Antibody substitutions at the surface of a bacterial Aha1-like protein

Target, a bacterial Activator of Hsp90 ATPase homologue 1/2-like C-terminal domain-containing protein: MKQHFDIFIRAPRQRVWATMLEAPTYEQWTSAFCEGSRFEGSWDPGARIRFLDPAGHGMVSEIAEHRPAEFVSIRHLGFIENGKEDTTSEAVRAWAPCYENYTFTEEAGGTRVNVVIDSFTGYEAMMADTWPRALASLKSLCERTN

Starting antibody Fv: VH: QVQLQESGPGLVKPSETLSLTCTVSGFPVGTANGHWVRQAPGKGLEWLGVILVTEVTIYNTPFTSRLTISVDTSKNQFSLKLSSVTAADTAVYYCARSIKGAFDHWGQGTLVTVSS VL: EIVLTQSPDFQSVTPKEKVTITCRASQSVFAKLHWYQQKPDQSPKLLIKHAKTLDSGIPSRFSGSGSGTDFTLTINSLEAEDAATYYCQQSYMGLVTFGQGTKLEIK

Predicted starting complex, target first:
Amino acid sequence: MKQHFDIFIRAPRQRVWATMLEAPTYEQWTSAFCEGSRFEGSWDPGARIRFLDPAGHGMVSEIAEHRPAEFVSIRHLGFIENGKEDTTSEAVRAWAPCYENYTFTEEAGGTRVNVVIDSFTGYEAMMADTWPRALASLKSLCERTN
Amino acid sequence: QVQLQESGPGLVKPSETLSLTCTVSGFPVGTANGHWVRQAPGKGLEWLGVILVTEVTIYNTPFTSRLTISVDTSKNQFSLKLSSVTAADTAVYYCARSIKGAFDHWGQGTLVTVSS
Amino acid sequence: EIVLTQSPDFQSVTPKEKVTITCRASQSVFAKLHWYQQKPDQSPKLLIKHAKTLDSGIPSRFSGSGSGTDFTLTINSLEAEDAATYYCQQSYMGLVTFGQGTKLEIK
Repeated sequence: MKQHFDIFIRAPRQRVWATMLEAPTYEQWTSAFCEGSRFEGSWDPGARIRFLDPAGHGMVSEIAEHRPAEFVSIRHLGFIENGKEDTTSEAVRAWAPCYENYTFTEEAGGTRVNVVIDSFTGYEAMMADTWPRALASLKSLCERTN
Repeated sequence: QVQLQESGPGLVKPSETLSLTCTVSGFPVGTANGHWVRQAPGKGLEWLGVILVTEVTIYNTPFTSRLTISVDTSKNQFSLKLSSVTAADTAVYYCARSIKGAFDHWGQGTLVTVSS
Repeated sequence: EIVLTQSPDFQSVTPKEKVTITCRASQSVFAKLHWYQQKPDQSPKLLIKHAKTLDSGIPSRFSGSGSGTDFTLTINSLEAEDAATYYCQQSYMGLVTFGQGTKLEIK
């Protein structure tokens, strides 16, 4: 199921995009999903990237497309459990691959961020609750004067 | 020596606002997520909400219309306001911090009784 | 909302026995499951974080296991001081919930 979220942020696209992807601020705005969430890897097109919680569990992904300050597409490939990637099991094949896409659009006075995700079956309501809070955190970080 | 301590009135009248403050020492309040948890007499733990390091708040669903959590970094405190209280809000109230999702430090708790 | 269901609600136990408490999540929480001990008139105390990591200062007779939806707290060779109520807590996706608690009493 695809879900859509958006937020208007009073900051230039470059600042919003950088705040989203840079490790220190990435960890802060994604704490709405999981405190201590982080990534390992590169945001370059075609790169493997791992999204991890404090226990080393998470998702193994690749960057399907990246146009700086315009568009980021993450193609999620599988789970990571205790550092072990699983891209082939029946549980993973039920949902993988799935996409998490970000679009950054200039609007008067700032940036519109559009998020489109492929949601796991049974998690749609939780995502609908959580994404707005994560985006509000991103907005707060981008709009801070210090 | 991280410490959290709750303070506020122990008795609140029905329909009024319950107001508590968590005073934090051993770390700057804005560097960790701050939580409020309560426990009615003889009952289990009930999470009320959190203020994130970004100052965005997340409230447990039953409380979204009545609960406000805020932070004052200059005083190293975060606070709870719960409006329109009833006897069902009588509980011990804890503040706690989370590190990577676990509540590693809790306040000692303060009993708040809602009674006319 | 993710519901955590503990089992049993109550158990009368004998010292030196092995005690097992379970926590079942209504949806996968991966390893974002934590355990607490609460003695009467005290604040909860963190025992185990991220399913199986002992918090600092916790005796090695406590252990945790599981991932996904099924989690277990084990007390190997119970001591009298372990009489308490035990709670599981999940930290997945912004909302925190606790299990209903498991009360252990000494026979």

Binder residues carry the prefix H: (heavy chain) or L: (light chain), and target residues carry none. Numbering is sequential along each chain. All structures were computed, and every statement about binding is a prediction from a modeled interface, not a measurement.

In the starting model, target Glu35 took hydrogen bonds from H:Asn33, H:Ser98 and the backbone of CDR-H3. CDR-H2 lay along the helix bearing Arg133, Ala136 and Ser137 and reached Arg144. The light chain covered Phe33, Tyr123, Met126 and Met127, while L:Lys32 formed a salt bridge with Asp53.

1. In the H:E55L variant, predicted recognition of the target was poorer than for the start. H:Glu55, in CDR-H2, had only grazed Arg144, and the variant could not be placed reliably. A negative charge near that arginine may have helped even without a salt bridge.

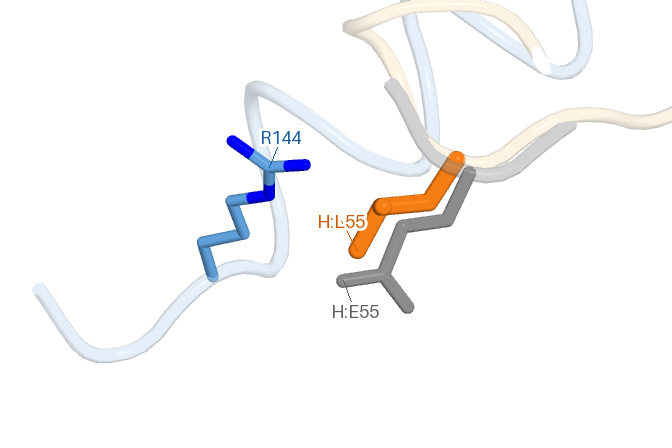
H:E55L overlaid on the earlier pose near Arg144, with the old side chain gray, the new one orange and the target blue. Only one of the repeated predictions is pictured each time, with dashes for its possible hydrogen bonds; the text counts only contacts that most of the models share.

2. The CDR-H2 substitution H:V56Y was predicted to weaken binding relative to the start. Valine had rested against Ala136 and Ser137, whereas the tyrosine's position was uncertain. A large aromatic ring probably needed more room than this helix face offered.

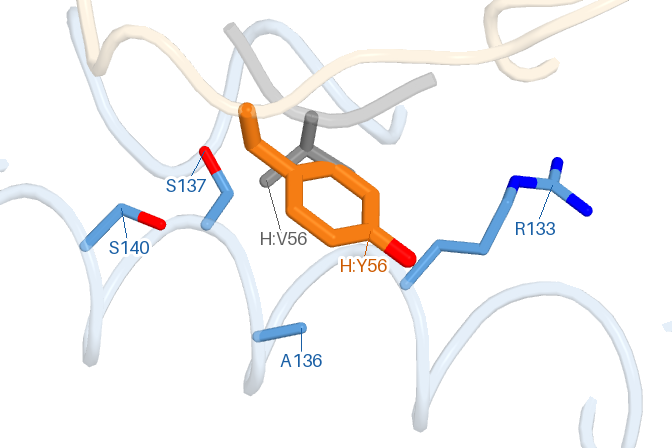
H:V56Y beside target Arg133, Ala136, Ser137 and Ser140.

3. After H:V53P, the modeled interface was plausibly less stable than at the start. The backbone of H:Val53 had hydrogen-bonded to Arg144. No dependable pose emerged with proline, whose ring restricts the backbone and may have bent CDR-H2 away from that bond.

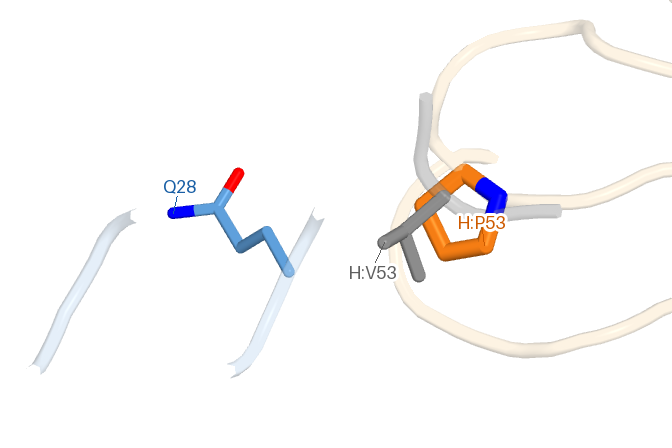
H:V53P beside target Gln28.

4. In the H:E55G/H:K100L/L:K32Y variant, predicted recognition was poorer, so the start remained the best design so far. H:Glu55 had lain near Arg144, H:Lys100 had contacted Glu35 and Pro54, and L:Lys32 had touched Cys34 and paired with Asp53. Losing complementary charges could have hurt, but the new geometry was unclear and no single substitution could be blamed.

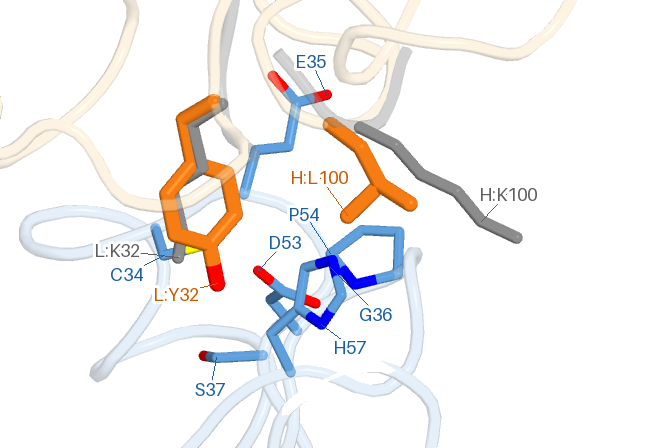
H:K100L/L:K32Y overlaid on the earlier pose near target Cys34, Glu35, Asp53 and Pro54.

5. The CDR-L3 substitution L:L95R was predicted to strengthen binding greatly and was carried forward. Leucine had only brushed Arg133, whereas arginine formed a salt bridge with Asp129. That pairing apparently outweighed both the nearby positive charge of Arg133 and the loss of a hydrogen bond between the L:Ser28 backbone and Tyr123.

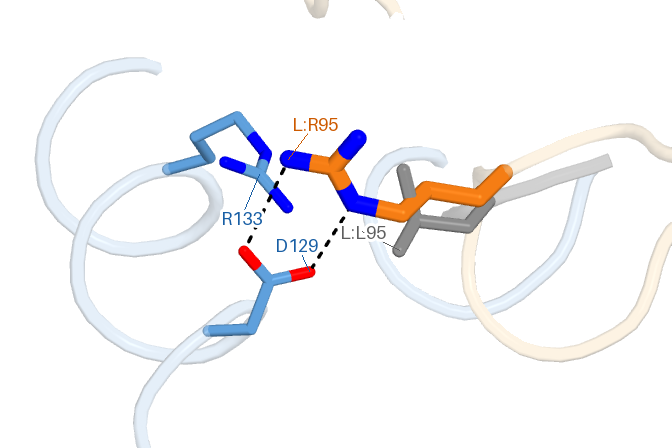
L:L95R beside target Asp129 and Arg133.

6. After L:Y92N, the modeled interface was plausibly much less stable than in the best design so far. The CDR-L3 tyrosine had lain against Tyr123 and Met126, and the variant gave no trustworthy pose. In this sequence context, a small polar amide seemed a poor replacement for the ring's broad surface.

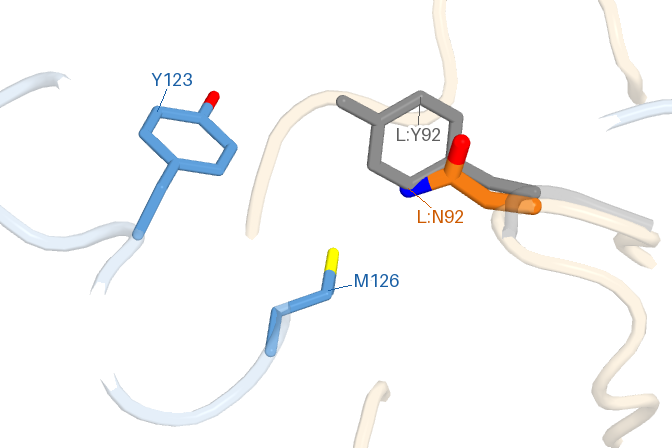
L:Y92N overlaid on the earlier pose near target Tyr123 and Met126.

7. In the L:R95M variant, predicted recognition was far poorer. The salt bridge to Asp129 disappeared, and methionine, like the original leucine, made only glancing contact with Arg133. Methionine is long and flexible but neutral, which suggested that the position needed charge as well as reach.

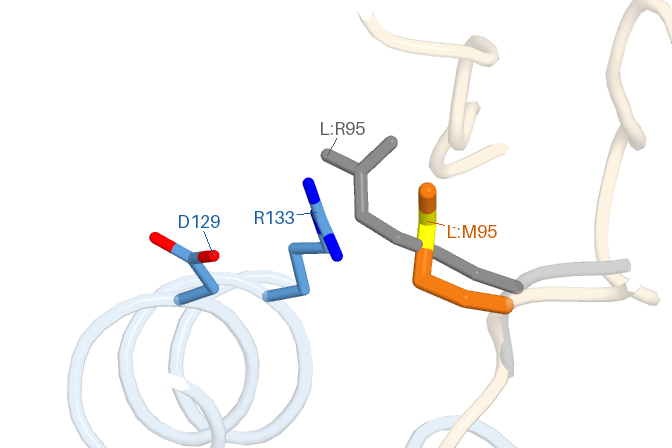
L:R95M beside target Asp129 and Arg133.

8. The CDR-H3 substitution H:K100H was predicted to weaken binding sharply. Lysine had leaned on Pro54, and histidine's contacts could not be established. The flexible hydrocarbon stem of lysine can serve as a packing surface, which a shorter, stiffer side chain may have failed to reproduce.

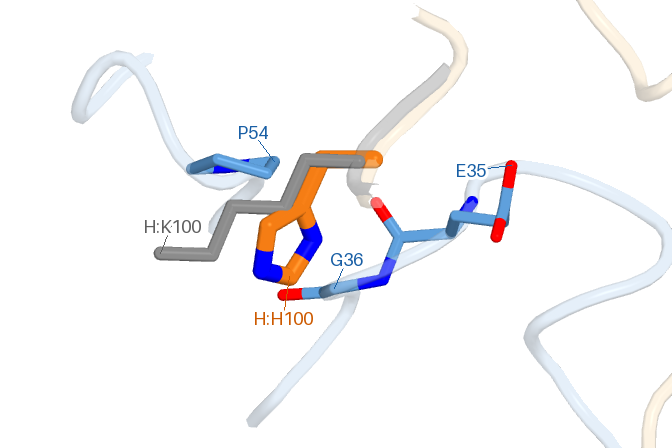
H:K100H overlaid on the earlier pose near target Glu35, Gly36 and Pro54.

9. After L:G94H, the computed interface was plausibly far less stable. This CDR-L3 glycine had lightly touched Ala32 and Phe33, and the variant's placement was uncertain. Histidine may have crowded the target or disfavored a backbone shape that glycine adopts easily.

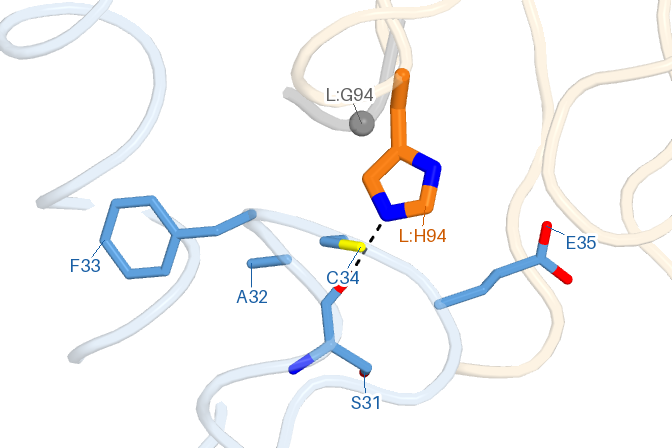
L:G94H beside the target segment from Ser31 to Glu35.

10. In the H:G101A variant, predicted recognition was much poorer. The backbone of this CDR-H3 glycine had hydrogen-bonded to Glu35. Alanine added just a methyl group, yet no convincing pose remained, suggesting tight limits on space or backbone angles beside the glutamate.

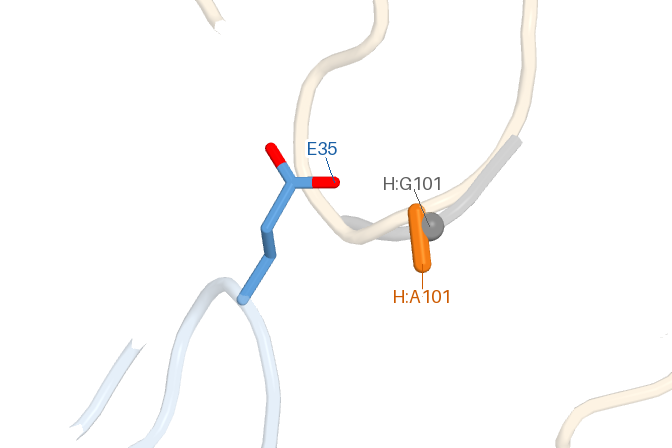
H:G101A overlaid on the earlier pose near target Glu35.

11. The combination H:G101H/L:K32D/L:Y92R was predicted to weaken binding severely. It replaced the glycine at Glu35, exchanged the partner of Asp53 for a like charge, and removed the ring against Tyr123 and Met126. Crowding, repulsion and lost packing were all possible, but the complex was not modeled reliably and their shares were unknown.

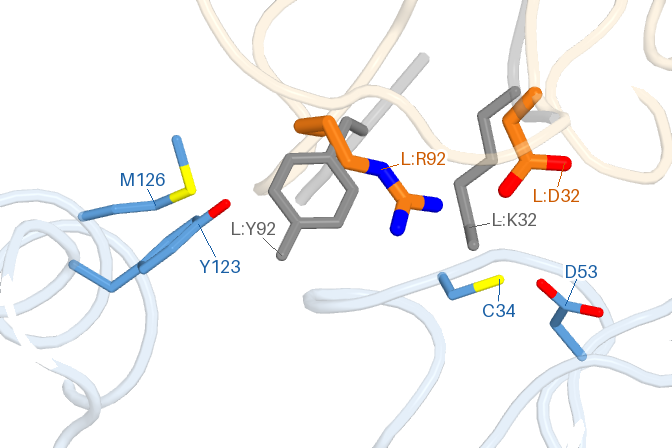
L:Y92R/L:K32D overlaid on the earlier pose near target Cys34, Asp53, Tyr123 and Met126.

12. After H:N33S/H:S98G/L:Y92P, the modeled interface was plausibly much less stable, so the best design so far still carried only L:L95R. H:Asn33 and H:Ser98 had both hydrogen-bonded to Glu35, and L:Tyr92 had covered Tyr123 and Met126. The new pose was unresolved. Trimming the glutamate's partners or stiffening CDR-L3 with proline could each have contributed.

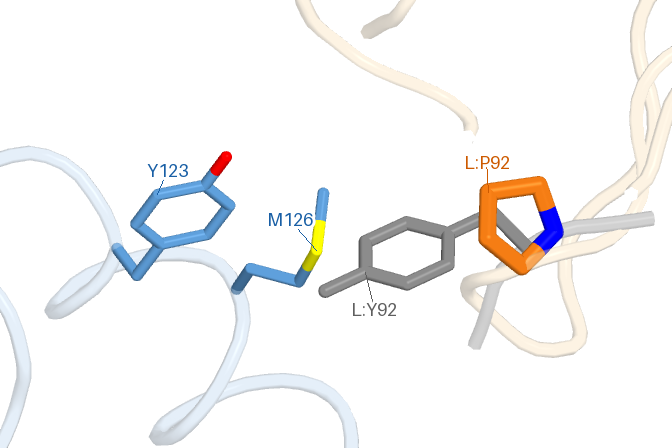
L:Y92P overlaid on the earlier pose near target Tyr123 and Met126.

13. In the L:S91N variant, predicted recognition was better, and the substitution was kept. The CDR-L3 serine had made no consistent target contact, and asparagine only just reached Phe33. Elsewhere, the H:Lys100 backbone regained a hydrogen bond to Glu35 seen at the start, and L:His50 settled against Pro54. The benefit may therefore have been indirect, through the seating of neighboring loops.

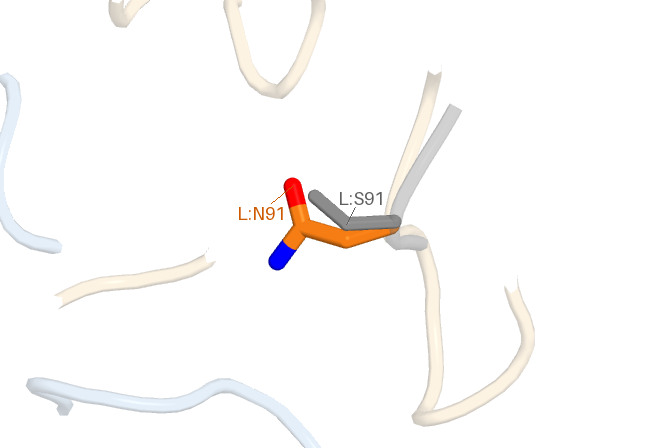
L:S91N, with no target residue close enough to be drawn.

14. The combination H:F103L/H:D104A/L:Y92N was predicted to strengthen binding, and all three substitutions were kept. Neither CDR-H3 position touched the target consistently, before or after. L:Tyr92 had rested on Met126, while asparagine merely skimmed Phe33 and Met126. However, L:Ile2 now met Met126, and L:Gly94 gained a backbone-to-backbone hydrogen bond with Ala32. L:Lys32 lost its salt bridge to Asp53 but packed against that residue. Since L:Y92N alone had fared badly in design 6, its effect apparently depended on L:Asn91 or the heavy-chain substitutions, or was outweighed by the latter.

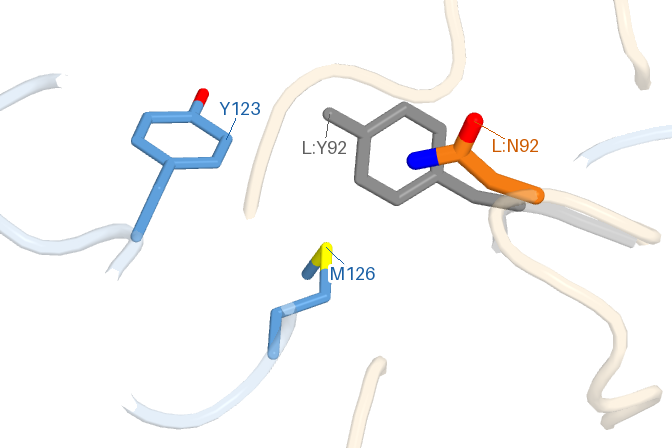
L:Y92N beside target Tyr123 and Met126.

15. After H:L52I/H:E55R/H:S98F, the computed interface was plausibly far less stable than in the best design so far. H:Leu52 had contacted Ala32, H:Glu55 had grazed Arg144, and H:Ser98 had hydrogen-bonded to Glu35. Altered branching, a positive charge near Arg144 and a bulky ring in place of a hydroxyl were all candidate causes, with no reliable pose to distinguish them.

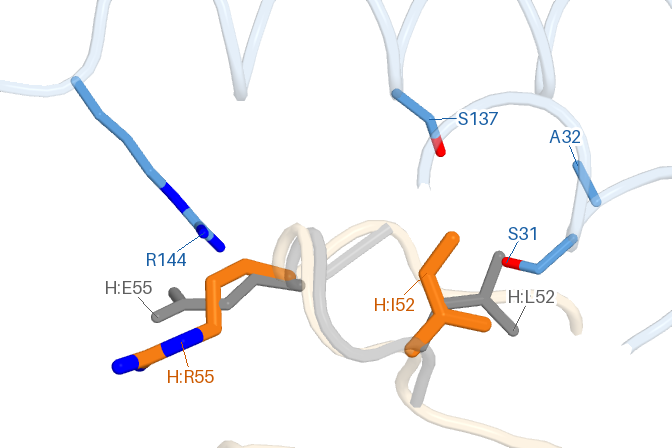
H:L52I/H:E55R overlaid on the earlier pose near target Ser31, Ala32, Ser137 and Arg144.

16. In the H:V53D/L:A31L/L:K32Y variant, predicted recognition was poorer. H:Asp53 replaced valine's packing against Gln28 with a hydrogen bond and kept the backbone bond to Arg144. L:Leu31 reached Ala55 as well as His57, and L:Tyr32 retained contact with Cys34 and target Asp53 while hydrogen-bonding to the latter. These contacts did not explain the decline, although burying an aspartate or losing lysine's charge might have carried a cost.

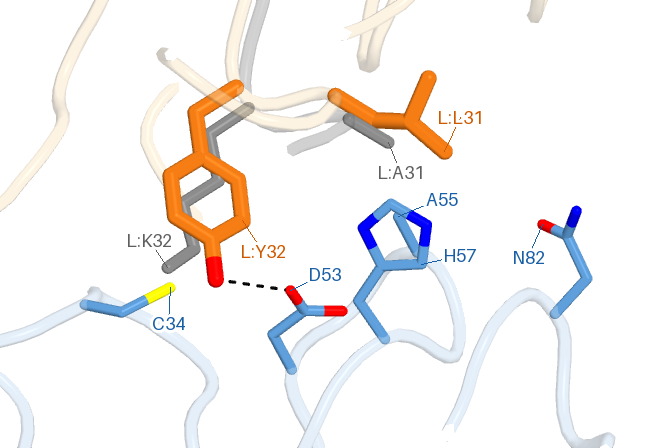
L:K32Y/L:A31L beside target Cys34, Asp53, Ala55, His57 and Asn82.

Design 14 was the best overall. It carried H:F103L/H:D104A/L:S91N/L:Y92N/L:L95R and was predicted to bind far better than the start.

Final sequence: VH: QVQLQESGPGLVKPSETLSLTCTVSGFPVGTANGHWVRQAPGKGLEWLGVILVTEVTIYNTPFTSRLTISVDTSKNQFSLKLSSVTAADTAVYYCARSIKGALAHWGQGTLVTVSS VL: EIVLTQSPDFQSVTPKEKVTITCRASQSVFAKLHWYQQKPDQSPKLLIKHAKTLDSGIPSRFSGSGSGTDFTLTINSLEAEDAATYYCQQNNMGRVTFGQGTKLEIK

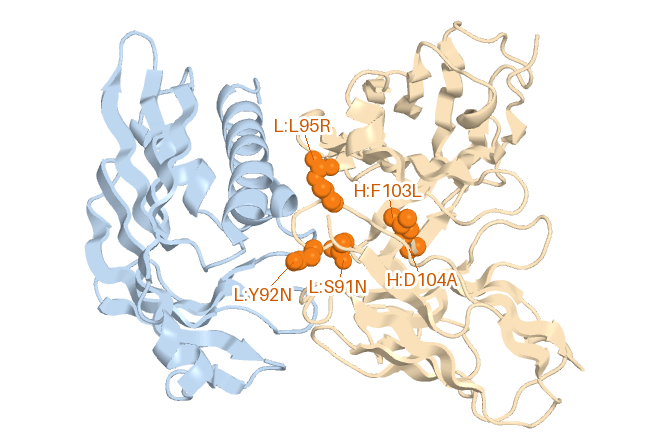
The whole final complex, with the target pale blue, the binder pale orange and the side chains that differ from the start as orange spheres.

The predictions favored a long, positive side chain at L:95 to pair with Asp129, and a close-fitting polar pocket for Glu35 built from H:Asn33, H:Ser98 and the backbones of H:Lys100 and H:Gly101. They also favored compact CDR-H2 residues, with H:Val53 at Gln28 and Arg144, and H:Thr54 and H:Val56 around Ser137. In CDR-L3, the unvaried L:Met93 supplied hydrophobic contact with Phe33, Met126 and Met127, while L:Gly94 bonded to the target backbone. Asparagine was preferred to serine at L:91, but was accepted at L:92 only alongside other substitutions.

The predictions argued against neutral hydrophobic residues at L:95, enlarging H:Gly101 or L:Gly94, tyrosine at H:56, proline at H:53, leucine at H:55 and histidine at H:100. Replacing L:Lys32, H:Asn33 or H:Ser98 also accompanied poorer predicted binding, though that evidence came only from combined substitutions.